Target, a YitH acetyltransferase (GNAT) domain-containing protein: MLSETHYSLRSRQDGQYLVARLRKGETETPAQYILLFKESYDALSYLNAHARDLANNFAVETLSGTQLKSLMQRWGFQGIGLVTEPLEPRVQFLVYERGFNL

Starting binder, a 63-residue minibinder: LKKINKYPVKSFLVIAKNEKEYDKKVKEVLKEVEKLSKEAGEDIGAYFVPLGKYNSIIYAVRN

A model of the two together, with the target as the first chain:
Amino acid sequence: MLSETHYSLRSRQDGQYLVARLRKGETETPAQYILLFKESYDALSYLNAHARDLANNFAVETLSGTQLKSLMQRWGFQGIGLVTEPLEPRVQFLVYERGFNL
Amino acid sequence: LKKINKYPVKSFLVIAKNEKEYDKKVKEVLKEVEKLSKEAGEDIGAYFVPLGKYNSIIYAVRN
């Protein structure tokens, strides 16, 4: 899974990745999970179905397994959200305990 | 290194015209997520995917 190429969505306005954020208690910093897609058309379908008016604000970025691992450490993501069904939508979250101690 | 797979039990789409409407809709979703957690007897959290200023997907996910 992590050795395969994936696709992410990145804001053209501020360079941030589209993430799922876990809302914890009122004072905790949210844990962040980068959203990934198996194919670029899945990422586009996701945008068109759920954020059509904002679709042009995002670019599809290709990430190799190595790039993804580096990115997660540099950005401090706690895991990934693999969007398996972009239209439902359906997401598989992979949470990395100790993942930042690779 | 441990990987823990988690799947949403429910998803919600929030679309609002302004901040007041957005905040109201989000509060209703969070109440529903808390209700799901109590009914299941499990820790269920809310994951937010901000798609725009007043537009988000919220996933109810077992922890």

The site offers two strand edges. The binder's first strand pairs with the target backbone from Phe93 to Glu97, and its second with target Arg21 and Arg23. Its third lies against the target helix bearing Tyr46 and His50. All structures and binding effects here are computed, not measured.

The first trial, K2G, strips the side chain from binder Lys2, whose backbone hydrogen-bonds to target Glu97. Predicted binding is about the same, so the start remains the current lead. The glycine only grazes the target, which suggests that the lost bond contributes little.

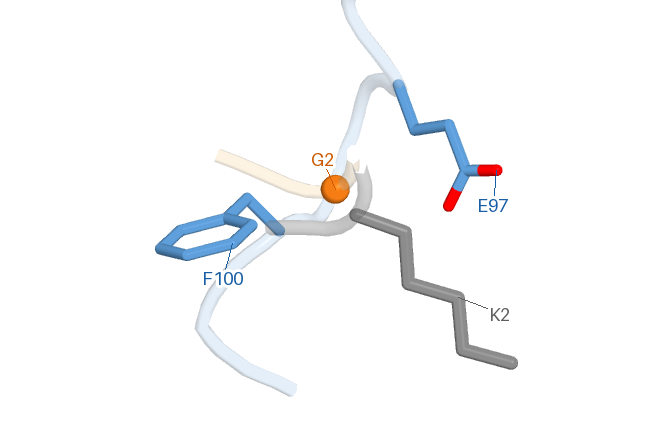
K2G beside target Glu97 and Phe100, with the old side chain in gray, the new residue in orange and the target in blue. Each close-up shows one of several predicted models, with close polar atoms joined by dashes; the text goes by what most predictions agree on, which may be fewer bonds.

Next come F48Y and G52S. Binder Phe48 pairs with the backbone of target Arg21 and leans on Arg23, while Gly52 just brushes target Leu54. For this variant, predicted binding strength shrinks. It cannot be placed reliably on the target, so there are no contacts to explain why.

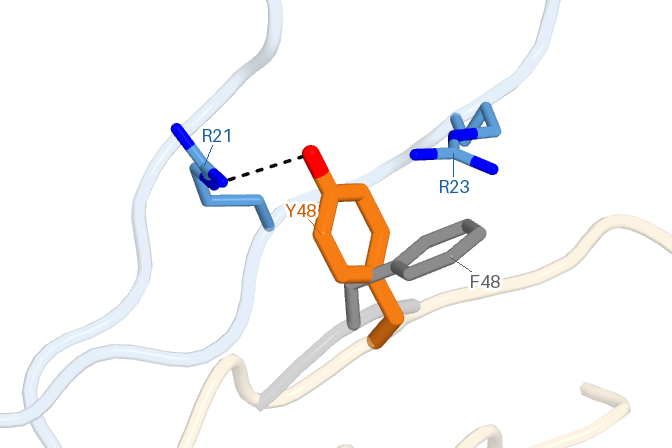
F48Y beside target Arg21 and Arg23.

K3I replaces a first-strand lysine resting against target Tyr96. Compared with the current lead, it shows a gain in predicted affinity and is carried forward. The isoleucine touches target Leu94 as well as Tyr96, and a branched hydrocarbon probably suits that nonpolar patch better than a flexible, charged chain.

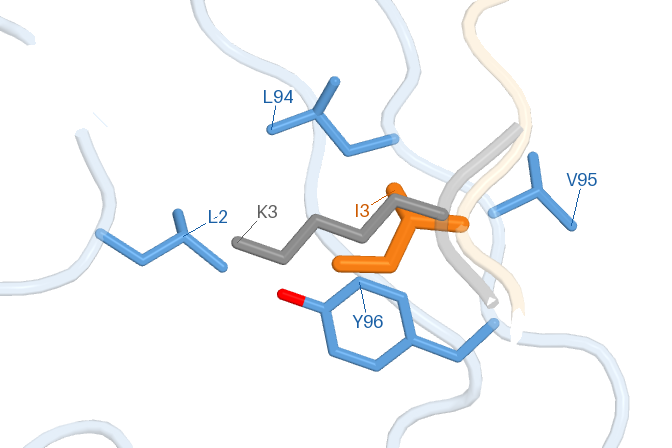
K3I with target Leu2, Leu94, Val95 and Tyr96.

I4S alters the neighboring isoleucine, which pairs with the backbone of target Val95 and touches Glu97. Set against the current lead, its computed binding is indistinguishable, and it is not kept. Serine gives up the Glu97 contact but retains the backbone bond, apparently the more useful interaction in this pose.

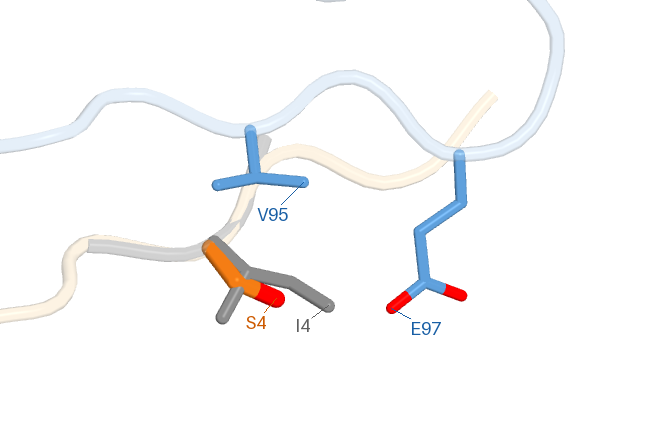
I4S beside target Val95 and Glu97.

L1T and L51W change the terminal leucine lying on target Tyr96 and a second-strand leucine nestled among target Leu18, His50 and Ala51. The modeled complex suggests that they loosen binding. Threonine still reaches Tyr96, but tryptophan keeps only His50, and binder Asn55 loses its hydrogen bond to that residue. The indole may be too bulky here, though neither mutation is tested alone.

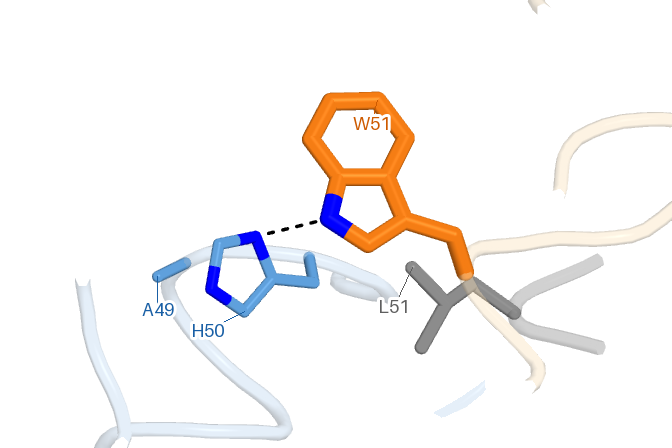
L51W near target Ala49 and His50, with the old binder laid onto the new pose.

V49I and N55R follow. Binder Val49 sits against target Leu18, Ala20 and Leu35, and binder Asn55 hydrogen-bonds to the backbone of target His50. Predicted binding is much weaker. Both new residues retain these contacts, and the arginine adds a salt bridge to target Asp53, so the contacts do not explain the loss.

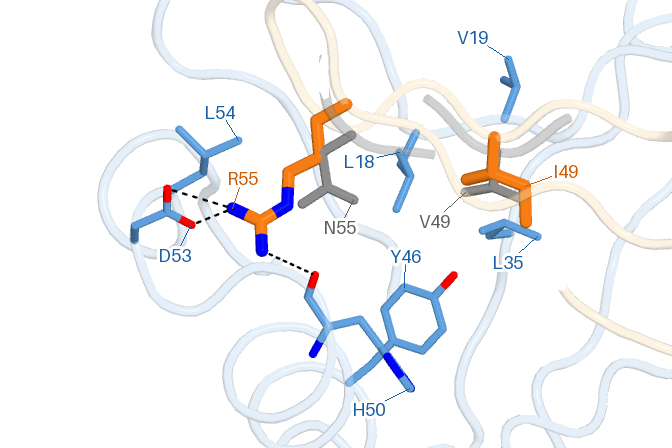
V49I and N55R among target Leu18, Leu35, His50 and Asp53.

K53W and Y59I replace a loop lysine with no lasting partner and a third-strand tyrosine lying across target Pro89, Val91 and Phe93. Computed binding strength shrinks sharply. No dependable pose emerges, so the idea that isoleucine cannot fill the ring's place remains a guess.

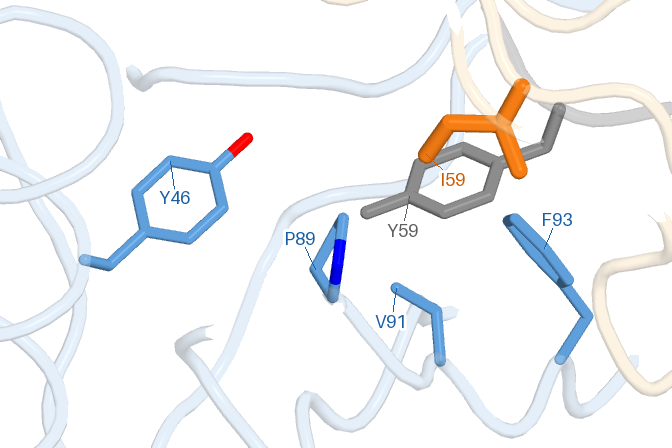
Y59I with target Tyr46, Pro89, Val91 and Phe93.

N5L and Y47F each remove a polar group. Binder Asn5 hydrogen-bonds to target Gln92, and binder Tyr47 meets target Leu22, Tyr33 and Phe93. Relative to the current lead, the variant shows a large loss of predicted affinity. Phenylalanine keeps those neighbors and adds target Ala20, but leucine cannot make the Gln92 bond, and binder Asn55 also loses its bond to target His50. The missing hydrogen bonds may be responsible.

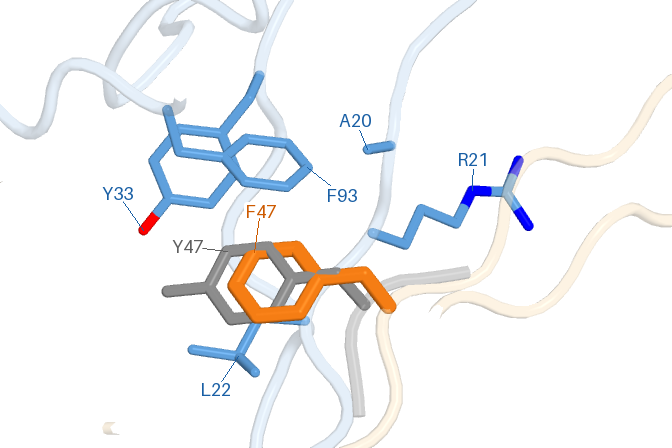
Y47F among target Ala20, Leu22, Tyr33 and Phe93.

K53Y and Y59W return to the free loop lysine and the tyrosine over target Pro89, Val91 and Phe93. Against the current lead, predicted binding is inferior. Binder Tyr53 finds no stable partner, while the tryptophan hydrogen-bonds to target Tyr46 and reaches Ala20 and Leu35. The pose shifts and the first strand changes backbone partners, perhaps to accommodate the larger ring.

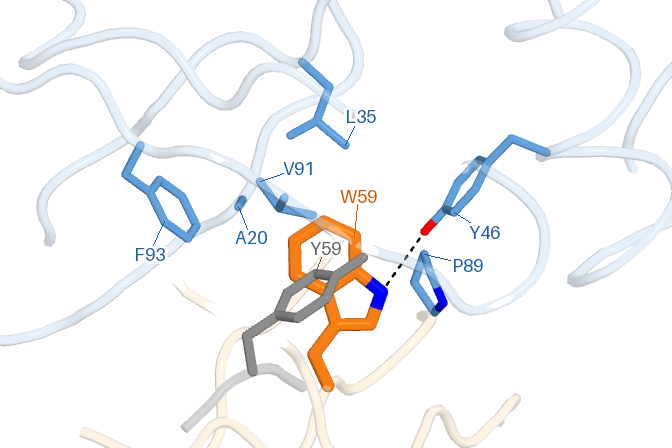
Y59W among target Ala20, Leu35, Tyr46, Pro89, Val91 and Phe93.

I3V and K6L both fall in the first strand, where Ile3 covers target Leu94 and Tyr96, and Lys6 pairs with the backbone of target Phe93 and touches Val95. The modeled complex suggests much tighter binding, and this becomes the current lead. The strand slides by two residues, so binder Lys2 now pairs with target Val95 and binder Ile4 with target Phe93. The valine meets target Gln92 and Leu94, and the leucine meets target Leu22 and Phe93. Putting leucine rather than a charge on that nonpolar surface plausibly helps, but the mutations cannot be separated. A similar slide in the previous trial suggests that the new register alone is not enough.

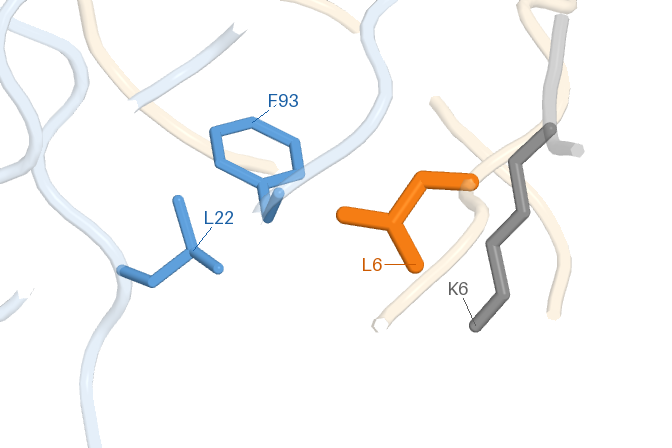
K6L beside target Leu22 and Phe93, with the old binder laid onto the new pose.

V3G and F48N remove the valine over target Gln92 and Leu94 and the ring of the residue paired with target Arg21. Binding is predicted to be weaker. Asparagine preserves the backbone bond, while glycine hardly reaches the target. Lost packing and a floppier strand are likely contributors.

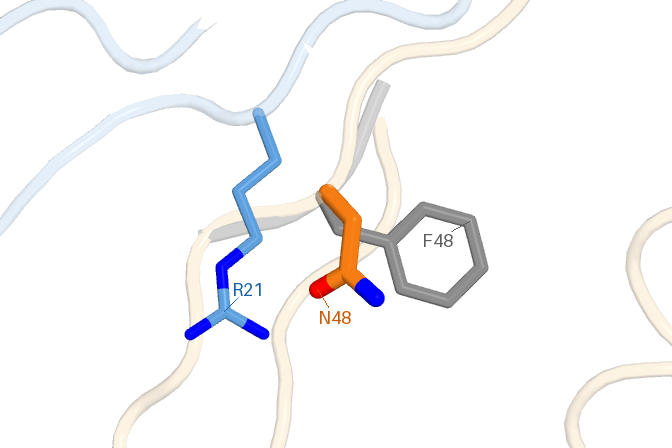
F48N beside target Arg21.

P8R and P50E replace binder Pro8, against target Glu88 and Pro89, and binder Pro50, against target Val19 and Arg21. Expected binding strength falls. Arginine hydrogen-bonds to the Glu88 backbone, and glutamate gains a backbone bond to Val19 and a salt bridge to Arg21. These may not repay the cost of desolvating and ordering long, charged side chains.

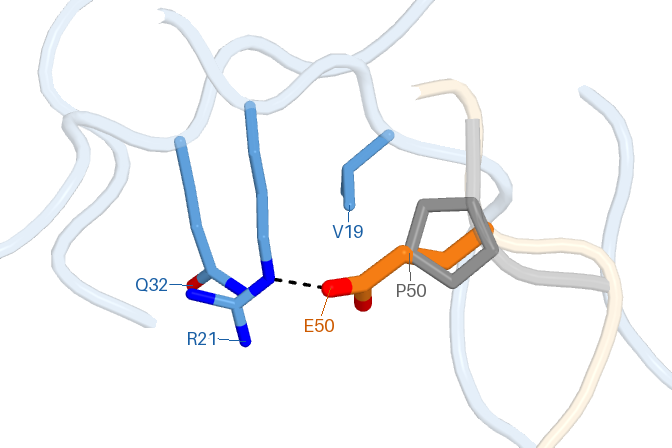
P50E with target Val19, Arg21 and Gln32.

F48W and P50F enlarge the second-strand residues that respectively pair with target Arg21 and rest on target Val19 and Arg21. Compared with the current lead, the binder loses predicted affinity. The pairing survives and a backbone bond to Val19 appears, but binder Ile57 and Tyr59 lose contact with target Tyr46 and His50, respectively. The extra bulk may disturb the fit against the helix.

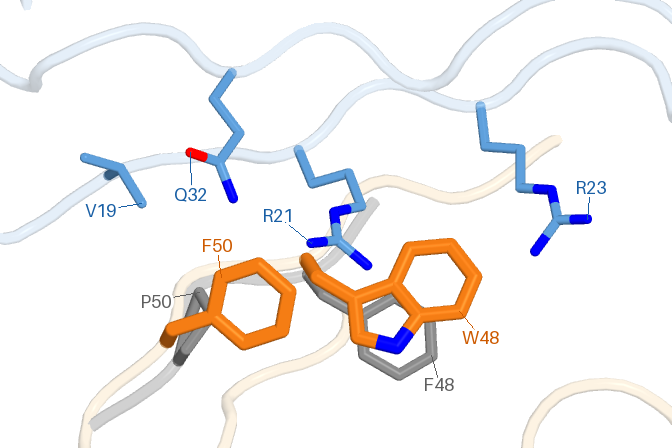
P50F and F48W with target Val19, Arg21, Arg23 and Gln32.

P50L and N55L change that same proline over target Val19 and Arg21, and the asparagine now lying against target Leu54. Computed binding is indistinguishable from that of the current lead, which stays. Binder Leu50 touches target Val19 and bonds to its backbone, while binder Leu55 keeps the Leu54 contact. The same helix contacts disappear as in the previous trial, so their loss cannot fully explain that result.

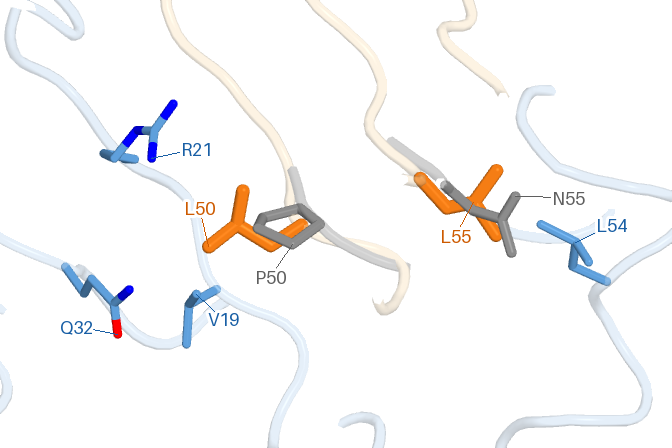
P50L and N55L with target Val19, Arg21, Gln32 and Leu54.

L1Y and Y59H come together. Binder Leu1 lies on target Leu94 and Tyr96, while binder Tyr59 hydrogen-bonds to target Tyr46 and also touches His50 and Pro89. The modeled complex suggests tighter binding, and both mutations are carried forward. Each new residue keeps the old partners, while binder Ile4 and Leu6 gain target Phe100, and Leu6 also reaches target Leu102. A compact polar ring at 59, an aromatic terminus, or both may let the surfaces settle closer.

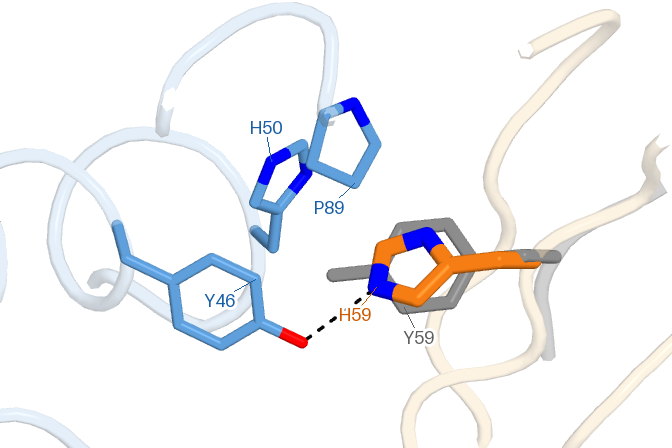
Y59H with target Tyr46, His50 and Pro89.

L51A trims the leucine that now touches target Leu18, Leu54 and Phe58. Predicted binding is about the same, and the leucine is retained. Alanine reaches only Phe58, and the first strand's contacts with target Phe100 and Leu102 vanish, so neither those contacts nor the full leucine appear essential.

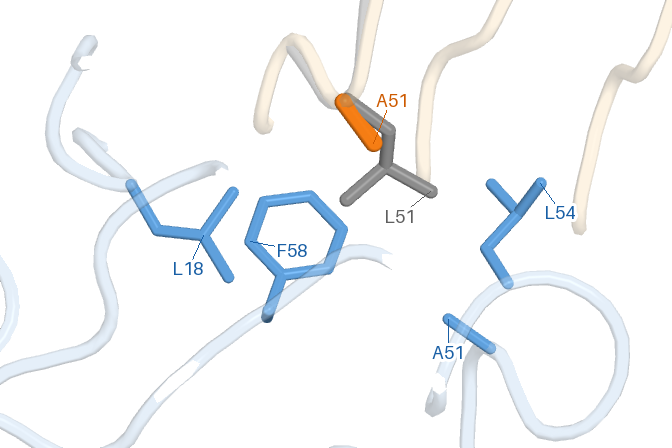
L51A among target Leu18, Ala51, Leu54 and Phe58.

I4N and N63Y alter binder Ile4, which pairs with target Phe93 and touches Phe100, and the terminal Asn63, which skims target Leu102. Set against the current lead, predicted binding is inferior. The backbone bond persists, but the tyrosine finds no lasting partner, and the first strand loses contacts with target Gln92, Phe100 and Leu102. Since serine was tolerated at position 4 in the earlier register, any penalty there may be specific to asparagine or to this pose.

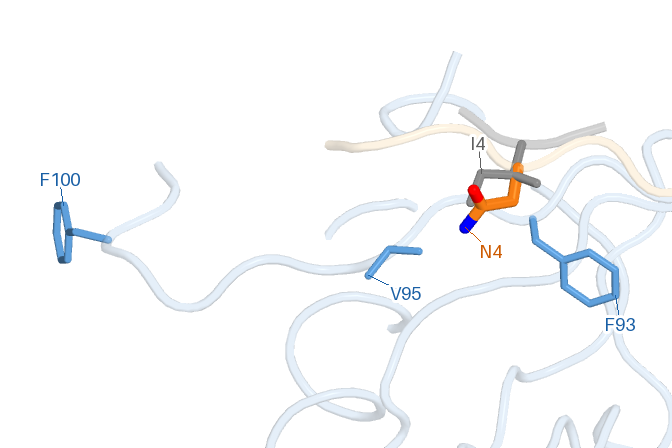
I4N beside target Phe93, Val95 and Phe100.

The best design overall carries L1Y, K3V, K6L and Y59H. Its interface is modeled with confidence, and it is predicted to bind far better than the start.

Final sequence: YKVINLYPVKSFLVIAKNEKEYDKKVKEVLKEVEKLSKEAGEDIGAYFVPLGKYNSIIHAVRN

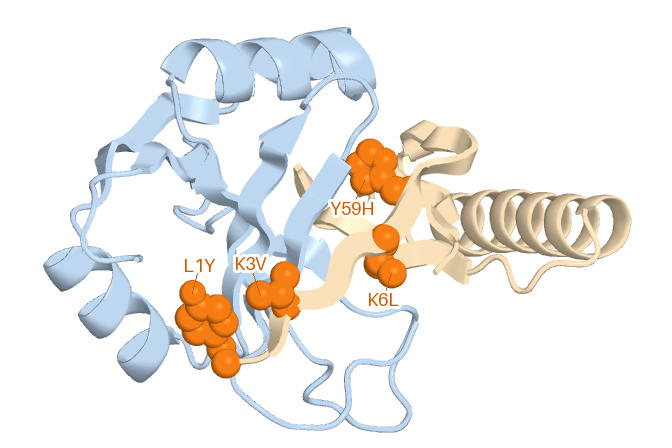
The whole final complex, with the target pale blue, the binder pale orange and side chains that differ from the start as orange spheres.

The predictions favor a binder that pairs with both strand edges, using the backbone of positions 2 and 4 against target Val95 and Phe93, and of position 48 against target Arg21. They favor a branched nonpolar residue at 3 over target Leu94 and, as parts of paired mutations, leucine at 6 beside target Phe93, tyrosine at 1 over target Tyr96, and histidine at 59 bonded to target Tyr46. Binder Tyr47, Val49 and Ile57 complete the main packing surface, while position 51 tolerates alanine.

The predictions disfavor variants with tryptophan at 51, isoleucine or tryptophan at 59, glycine at 3, charges at 8 and 50, or a replacement for Phe48, although each came with a second mutation. The pairs V49I with N55R and N5L with Y47F are especially costly. On this target, well-fitted side chains of modest size look more promising than added bulk or salt bridges.